How does a small protein hold on to a surface made largely of β-strands? Strand edges offer backbone hydrogen bonds, while the sheet between them mixes greasy side chains with charged ones, and a binder has to suit both. The target here is a bacterial Fe2OG dioxygenase domain-containing protein.

Target sequence: MPRQRKNFIHCPESVDHYTCLINRYQTGAGMGLHQDKDEQDLGAPIVSVTLGAPITFLFGGVLRTDKPSRWLLEHGDVVVWGGVSRLYFHGVAPLGKRASHAATGAVRYNLTFRRVVG

Starting binder, a 91-residue miniprotein: QKLKEWDLFIYKNKEKKPKLRISNIDEVLDKMGFSDSQKEQFMKIIKKKDKVLIILEKLIQNGEIVFEKVDDDDDKTKSVEIDLPSLLEML

Folding the sequences together gives this model.
Amino acid sequence: MPRQRKNFIHCPESVDHYTCLINRYQTGAGMGLHQDKDEQDLGAPIVSVTLGAPITFLFGGVLRTDKPSRWLLEHGDVVVWGGVSRLYFHGVAPLGKRASHAATGAVRYNLTFRRVVG
Amino acid sequence: QKLKEWDLFIYKNKEKKPKLRISNIDEVLDKMGFSDSQKEQFMKIIKKKDKVLIILEKLIQNGEIVFEKVDDDDDKTKSVEIDLPSLLEML
């Protein structure tokens, strides 16, 4: 669960904060199939932005054993999932040995934006 | 409406002259409850990907963004979580 400590305060605008989780992947780094279940508002979609080296995104289904579809994500690609697919298993294959970007070399960043409720 | 029951939407920001399917991502951001100002900021990130990447690399190099290991067994995947207003001020 993302650590979301809304403790104040303030005007109603502050209760609808958005966070950005930044993941950095080096060659060989990946993330196994998992669900994003820890957010308080599962009705809100996940927005993910890839920067840097390309990676293969894996998008499965309701069961960990569902065979995932594969999607090449390149610098600047945006992935959004939600509604019926909000809790689908997903991940990324290890960053390939030849995957690179002119600005970062063998590094990919992923920016995941999600709504947190104070 | 098909945005009520979407499955997966992948916006490819690779075009030399990107004619974005902006209406789709804009509609998704509306459903996430973004204000017009927040949508504008997100679109700046998406449309200015090269600039965002360069600034991000600089912030990391200068120690203003510090990553942590995701898994103690593997130090190749690291993460950090930053509230959106703070990130936008850095960019």

All structures and outcomes here are computed predictions, plausible but untested by experiment. Every change is made to the binder, and each variant is compared with the working design, the best so far.

What do L56F and K78R do to the starting design? The ranking stays about level. In the binder's second helix, Leu56 touches target Ile22 and Tyr109, whereas phenylalanine keeps only Ile22. Position 78 pairs with target Arg24 through its backbone, which either side chain allows. Neither change is kept.

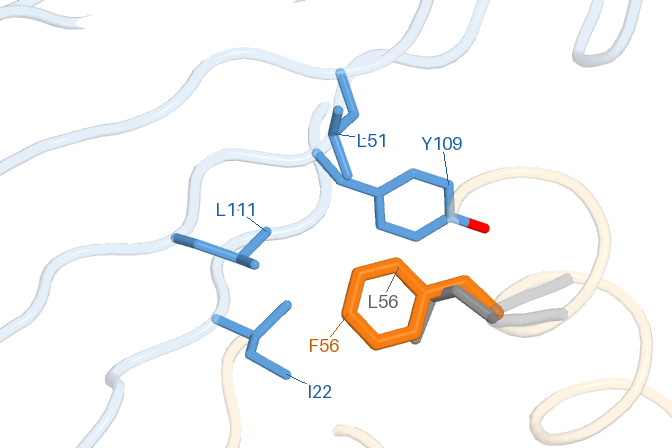
L56F beside target Ile22 and Tyr109, with the old side chain gray, the new one orange and target residues blue. Throughout, dashed lines are the polar contacts of just the one model drawn; the description keeps to bonds found in a majority of the models.

How about F9W, K49H and L53H? Predicted affinity is far lower. Binder Trp9 retains the backbone bond to target Val80. On the second helix, His49 trades target His75 for Leu51, and His53 leaves target Tyr109 while reaching Leu51 and Ala103. A polar ring may suit this patch less than leucine does, but the three effects cannot be separated.

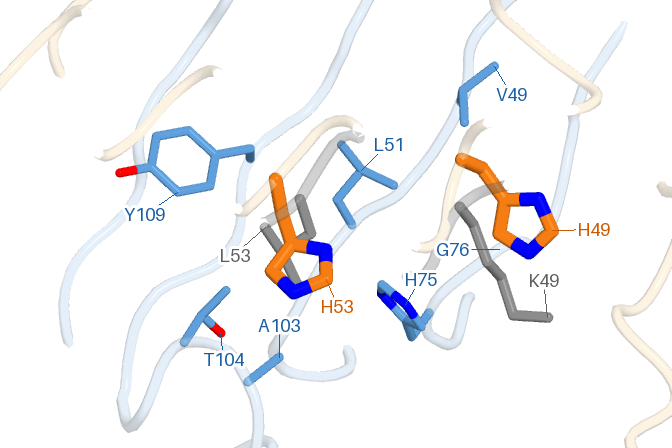
L53H and K49H among target Leu51, His75 and Tyr109.

Suppose that helix takes F42Y, I46L and L56M instead? The variant ranks about the same and is set aside. Binder Tyr42 still meets target Phe113, Leu46 loosens the contact with target Val78, and Met56 adds target Leu111. Gains and losses in packing may cancel.

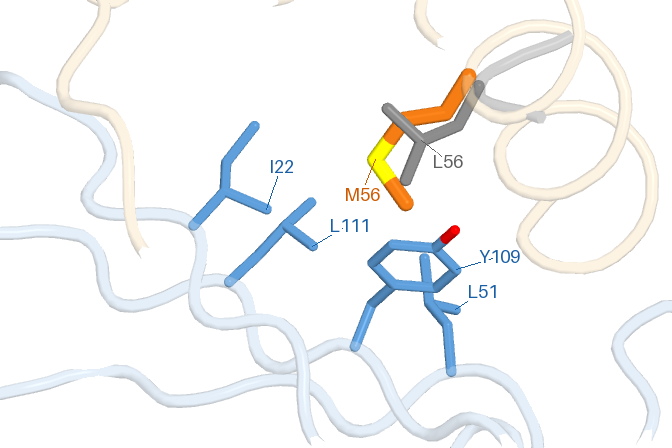
L56M near target Ile22, Tyr109 and Leu111.

What follows from I25E and I82F? The modelled interface holds steady, so the starting design remains. Ile25, in the binder's first helix, only grazes the target, so perhaps little is lost when glutamate makes no lasting contact. In its second strand, Phe82 keeps the backbone bond to target Cys20 and adds packing against target Ile22.

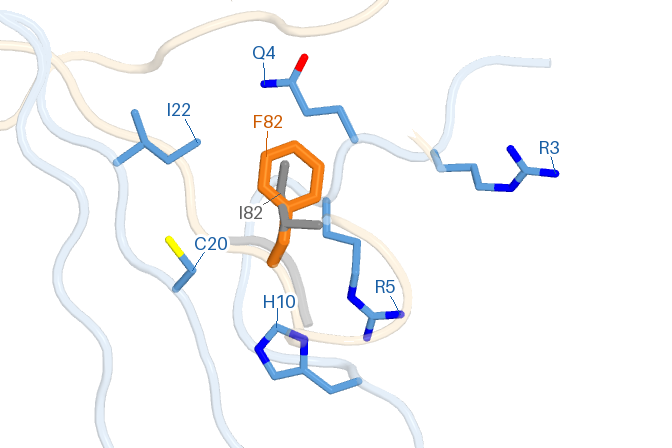
I82F beside target Cys20 and Ile22.

Where do D7H, F9I and T77L take us? The modelled interface improves, and this becomes the working design. Like the aspartate before it, binder loop residue His7 bonds through its backbone to target Ser85, but it also rests against target Val84. Binder Ile9 preserves the strand pairing, while Leu77 stays on target Tyr25 and gives up threonine's hydrogen bond to target Gly30. Binder Ile10 also reaches target Leu73. Extra nonpolar contact may explain the gain, though no single change can claim it.

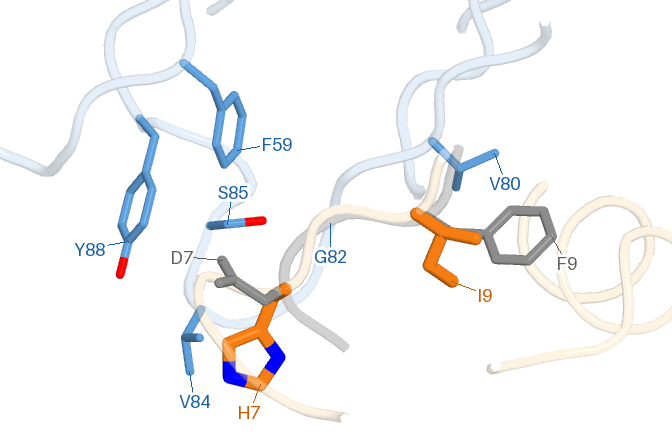
D7H and F9I with target Val80, Val84 and Ser85.

What happens when Y11F and K78Q are added? The variant ranks higher, and both are carried forward. In the binder's first strand, Phe11 keeps tyrosine's contacts with target Val78 and Val80, whose side chains offer a hydroxyl no partner. Binder Gln78 adds a hydrogen bond to target Arg24 and removes a positive charge beside it. Either change could be helping.

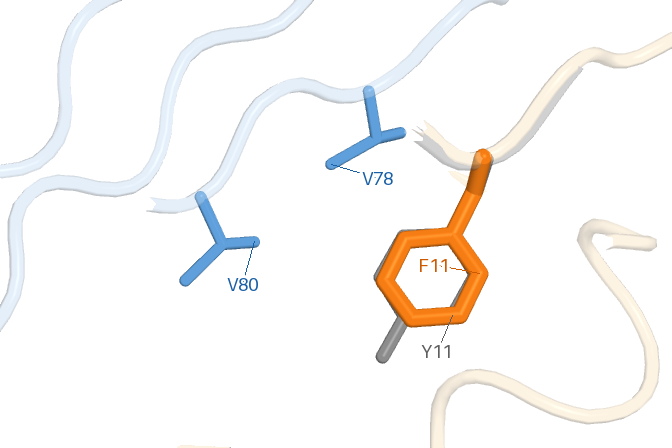
Y11F against target Val78 and Val80.

Do W6F and K48N make a difference? Predicted affinity is essentially unchanged, and neither is adopted. Binder Trp6 merely brushes a target loop, where Phe6 makes a backbone bond to Ser85. Binder position 48 has no stable contact before or after, so both side chains seem peripheral.

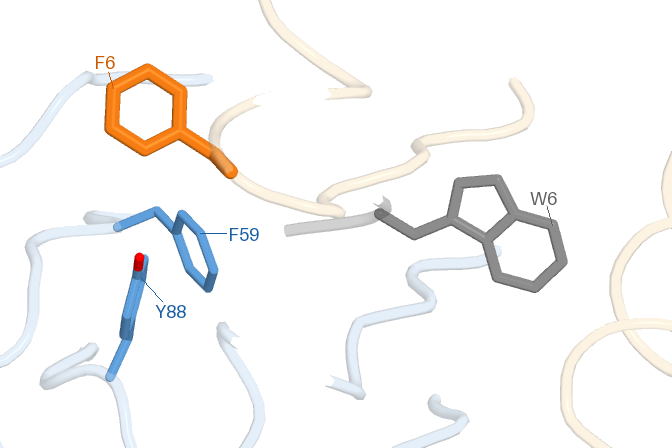
W6F near target Phe59 and Tyr88, with the old binder laid onto the new pose.

And F34D, E57D and E81S together? The modelled interface deteriorates. Binder loop residue Phe34 covers target Pro45 and Val47; aspartate instead engages target Tyr18 and Arg115. Binder Asp57 retains glutamate's contacts, but Ser81 loses the salt bridge to target Arg114 and the hydrogen bond to target Thr19. The new polar contacts apparently fail to repay those losses.

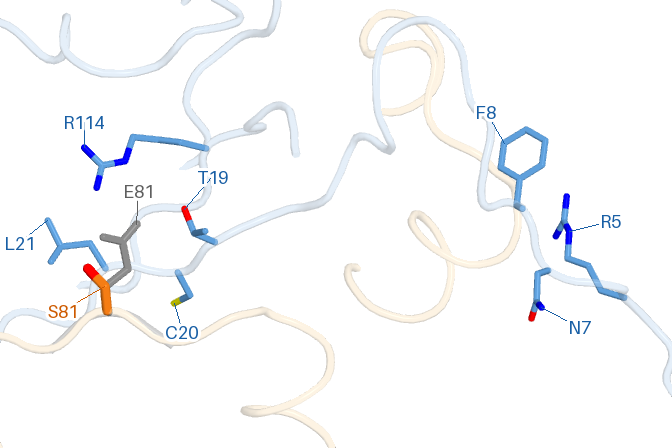
E81S beside target Thr19, Leu21 and Arg114.

How do K12R and L84I fare? They rank lower. Binder Lys12 forms salt bridges with target Glu74 and Asp77, whereas arginine bridges only to Asp77. In the binder's third helix, Ile84 keeps leucine's contacts and adds target Cys20 and Phe113, yet the second helix loses packing against target Tyr18 and Leu111. Preserving charge or greasiness may not be enough when shape differs.

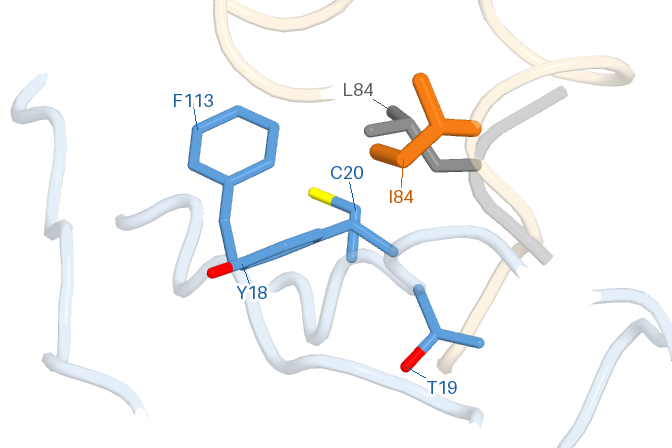
L84I among target Tyr18, Thr19, Cys20 and Phe113.

What would you expect of E68K and L77I? The ranking hardly moves, and the working design stands. Binder loop position 68 makes no consistent contact with either charge. Binder Ile77 adds target Gly30 and Met31 to the existing Tyr25 contact, with no evident benefit.

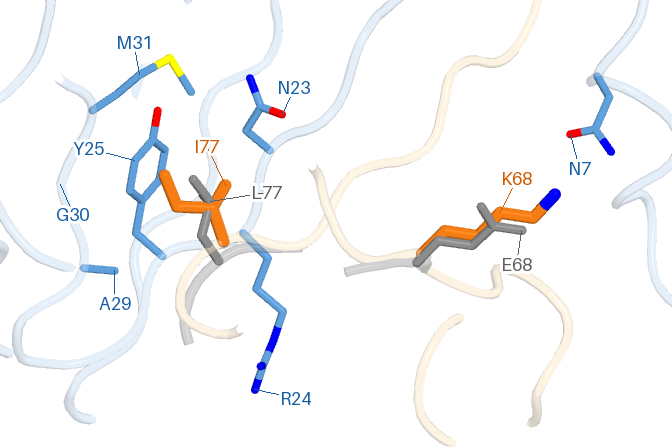
L77I and E68K near target Asn7, Tyr25, Gly30 and Met31.

What of I46M, F67Y and V80L? Predicted affinity is lower. Binder Met46 touches the same target valines as isoleucine. Binder Phe67 lies against target Ile22, Arg24 and Tyr109, but tyrosine retains only Ile22. Binder Leu80 keeps its backbone bond to target Ile22 while losing valine's packing there. The larger side chains may fit this cluster poorly.

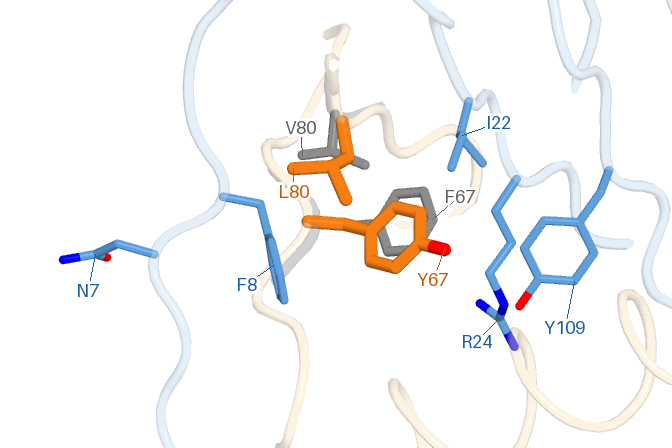
V80L and F67Y with target Ile22, Arg24 and Tyr109.

How does the design respond to L8I, I9F and L77R? The modelled interface is about as good as before, and the changes are dropped. Binder Ile8 stays among target Phe57, Phe59 and Trp81, exchanging Trp71 for Val79. Binder Phe9 maintains the backbone pairing, and Arg77 keeps target Tyr25 while adding Met31 and a hydrogen bond to Asn23. Positions 9 and 77 look accommodating.

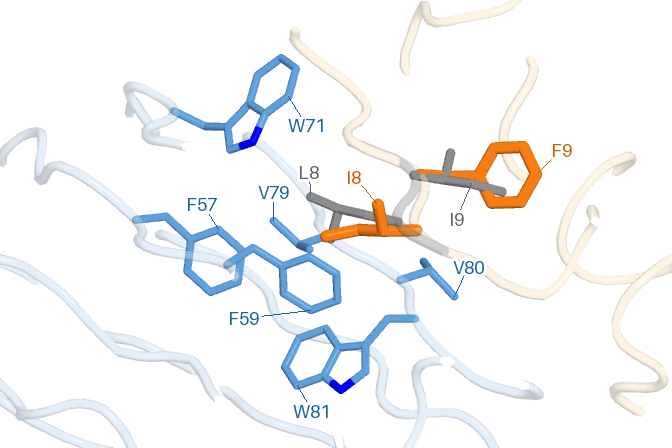
L8I and I9F among target Phe57, Phe59, Trp71 and Trp81.

What if the changes are L8R, L56W and L87G? The modelled interface deteriorates sharply. Binder Arg8 leaves the aromatic pocket that leucine fills, plausibly because burying a charge there is costly. Binder Trp56 moves from target Tyr109 to Ile22 and Leu111, and Gly87 loses leucine's contact with target Cys20, so these may share the blame.

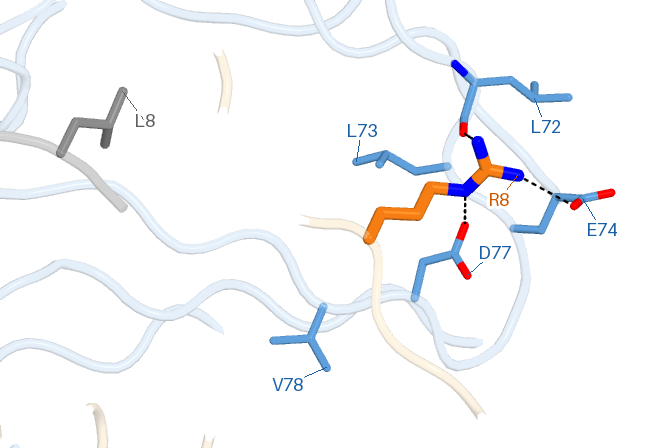
L8R near target Leu72, Glu74, Asp77 and Val78, with the old binder laid onto the new pose.

Where does a variant with V52I and E57A land? It ranks lower. Binder Ile52 reaches target Leu51 and Leu111, where valine only skims Leu51. Binder Ala57, however, loses glutamate's packing against target Thr104 and Tyr109 and its hydrogen bond to that tyrosine, which is the likelier cost.

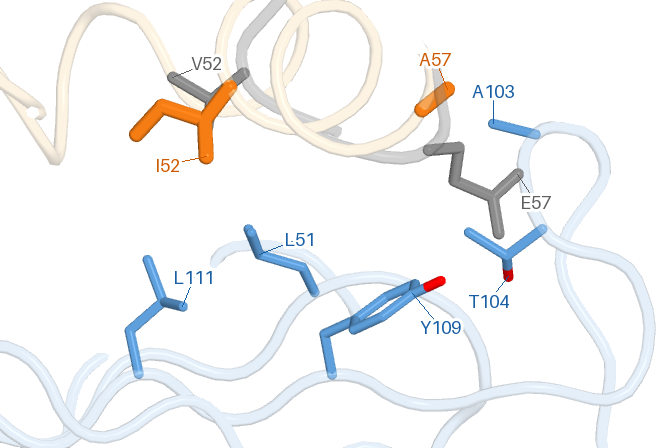
E57A and V52I with target Leu51, Thr104, Tyr109 and Leu111.

What comes of K12H, I22A and Q78R? Predicted affinity falls. Binder His12, probably neutral, hydrogen-bonds to target Asp77 but lacks lysine's salt bridges. In the binder's first helix, Ala22 no longer reaches target Val78, and binder Arg78 forfeits glutamine's extra bond to target Arg24. Any of these losses could contribute.

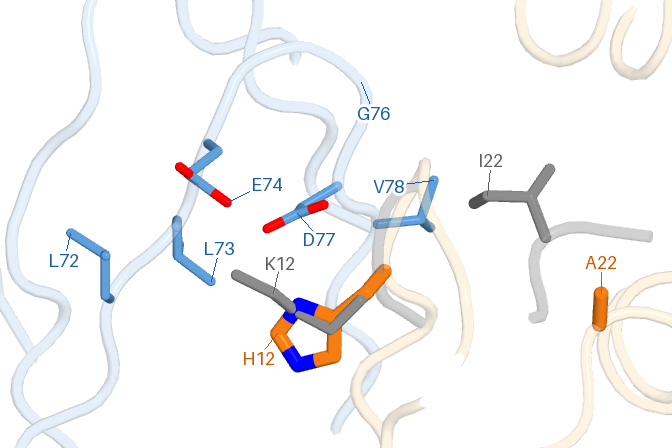
K12H and I22A beside target Glu74, Asp77 and Val78.

And what is the effect of I10A, L77A and V80A? The variant ranks lower. Binder Ala10 cannot fill isoleucine's place against target Trp71, Leu73 and Val79. Binder Ala77 still touches target Tyr25, while Ala80 keeps its backbone bond to target Ile22 but loses the packing. Strand pairing seems to need support from side chains.

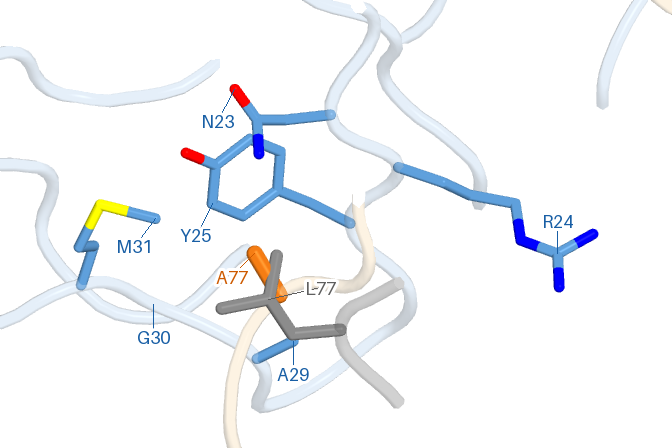
L77A near target Asn23, Tyr25 and Met31.

The best design overall therefore carries D7H, F9I, Y11F, T77L and K78Q. It ranks higher than the start, and its interface is predicted with confidence.

Final sequence: QKLKEWHLIIFKNKEKKPKLRISNIDEVLDKMGFSDSQKEQFMKIIKKKDKVLIILEKLIQNGEIVFEKVDDDDDKLQSVEIDLPSLLEML

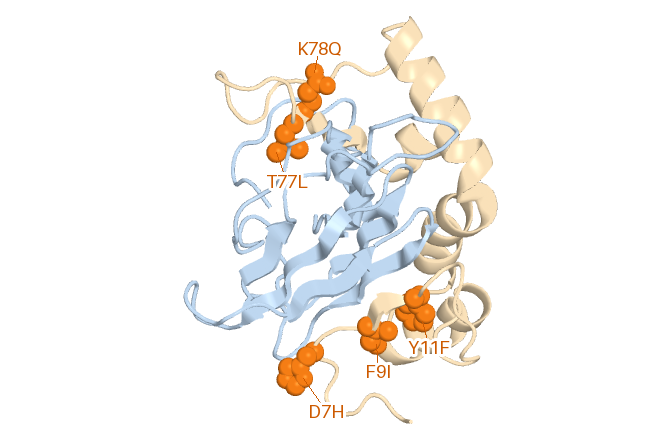
The whole final complex, with the target pale blue, the binder pale orange and side chains that differ from the start as orange spheres.

So what does this target want? The predictions favor a binder that pairs one strand with target Val78 to Val80, pairs another with target Cys20 to Arg24, and lays a helix across the sheet between them. Because changes come in groups, the preferences at single positions are inferences.

Around the binder's first strand, the predictions favor histidine at 7, leucine or isoleucine at 8 for the aromatic pocket, isoleucine at 10, phenylalanine at 11, and lysine at 12 for target Glu74 and Asp77. Along its second strand, they favor glutamine at 78, valine at 80, and glutamate at 81 for target Arg114. Target Tyr109 appears best served by binder Leu53, Phe67 and a hydrogen-bonding acid at 57, while binder Phe34, Leu84 and Leu87 supply further nonpolar cover. Binder positions 9 and 77 allow some variety.

The predictions argue against charged or polar groups at nonpolar contacts such as binder positions 8 and 53, and against trimming well-packed side chains to alanine or glycine. They also counsel care with seemingly mild swaps at binder positions 12, 67, 80 and 84.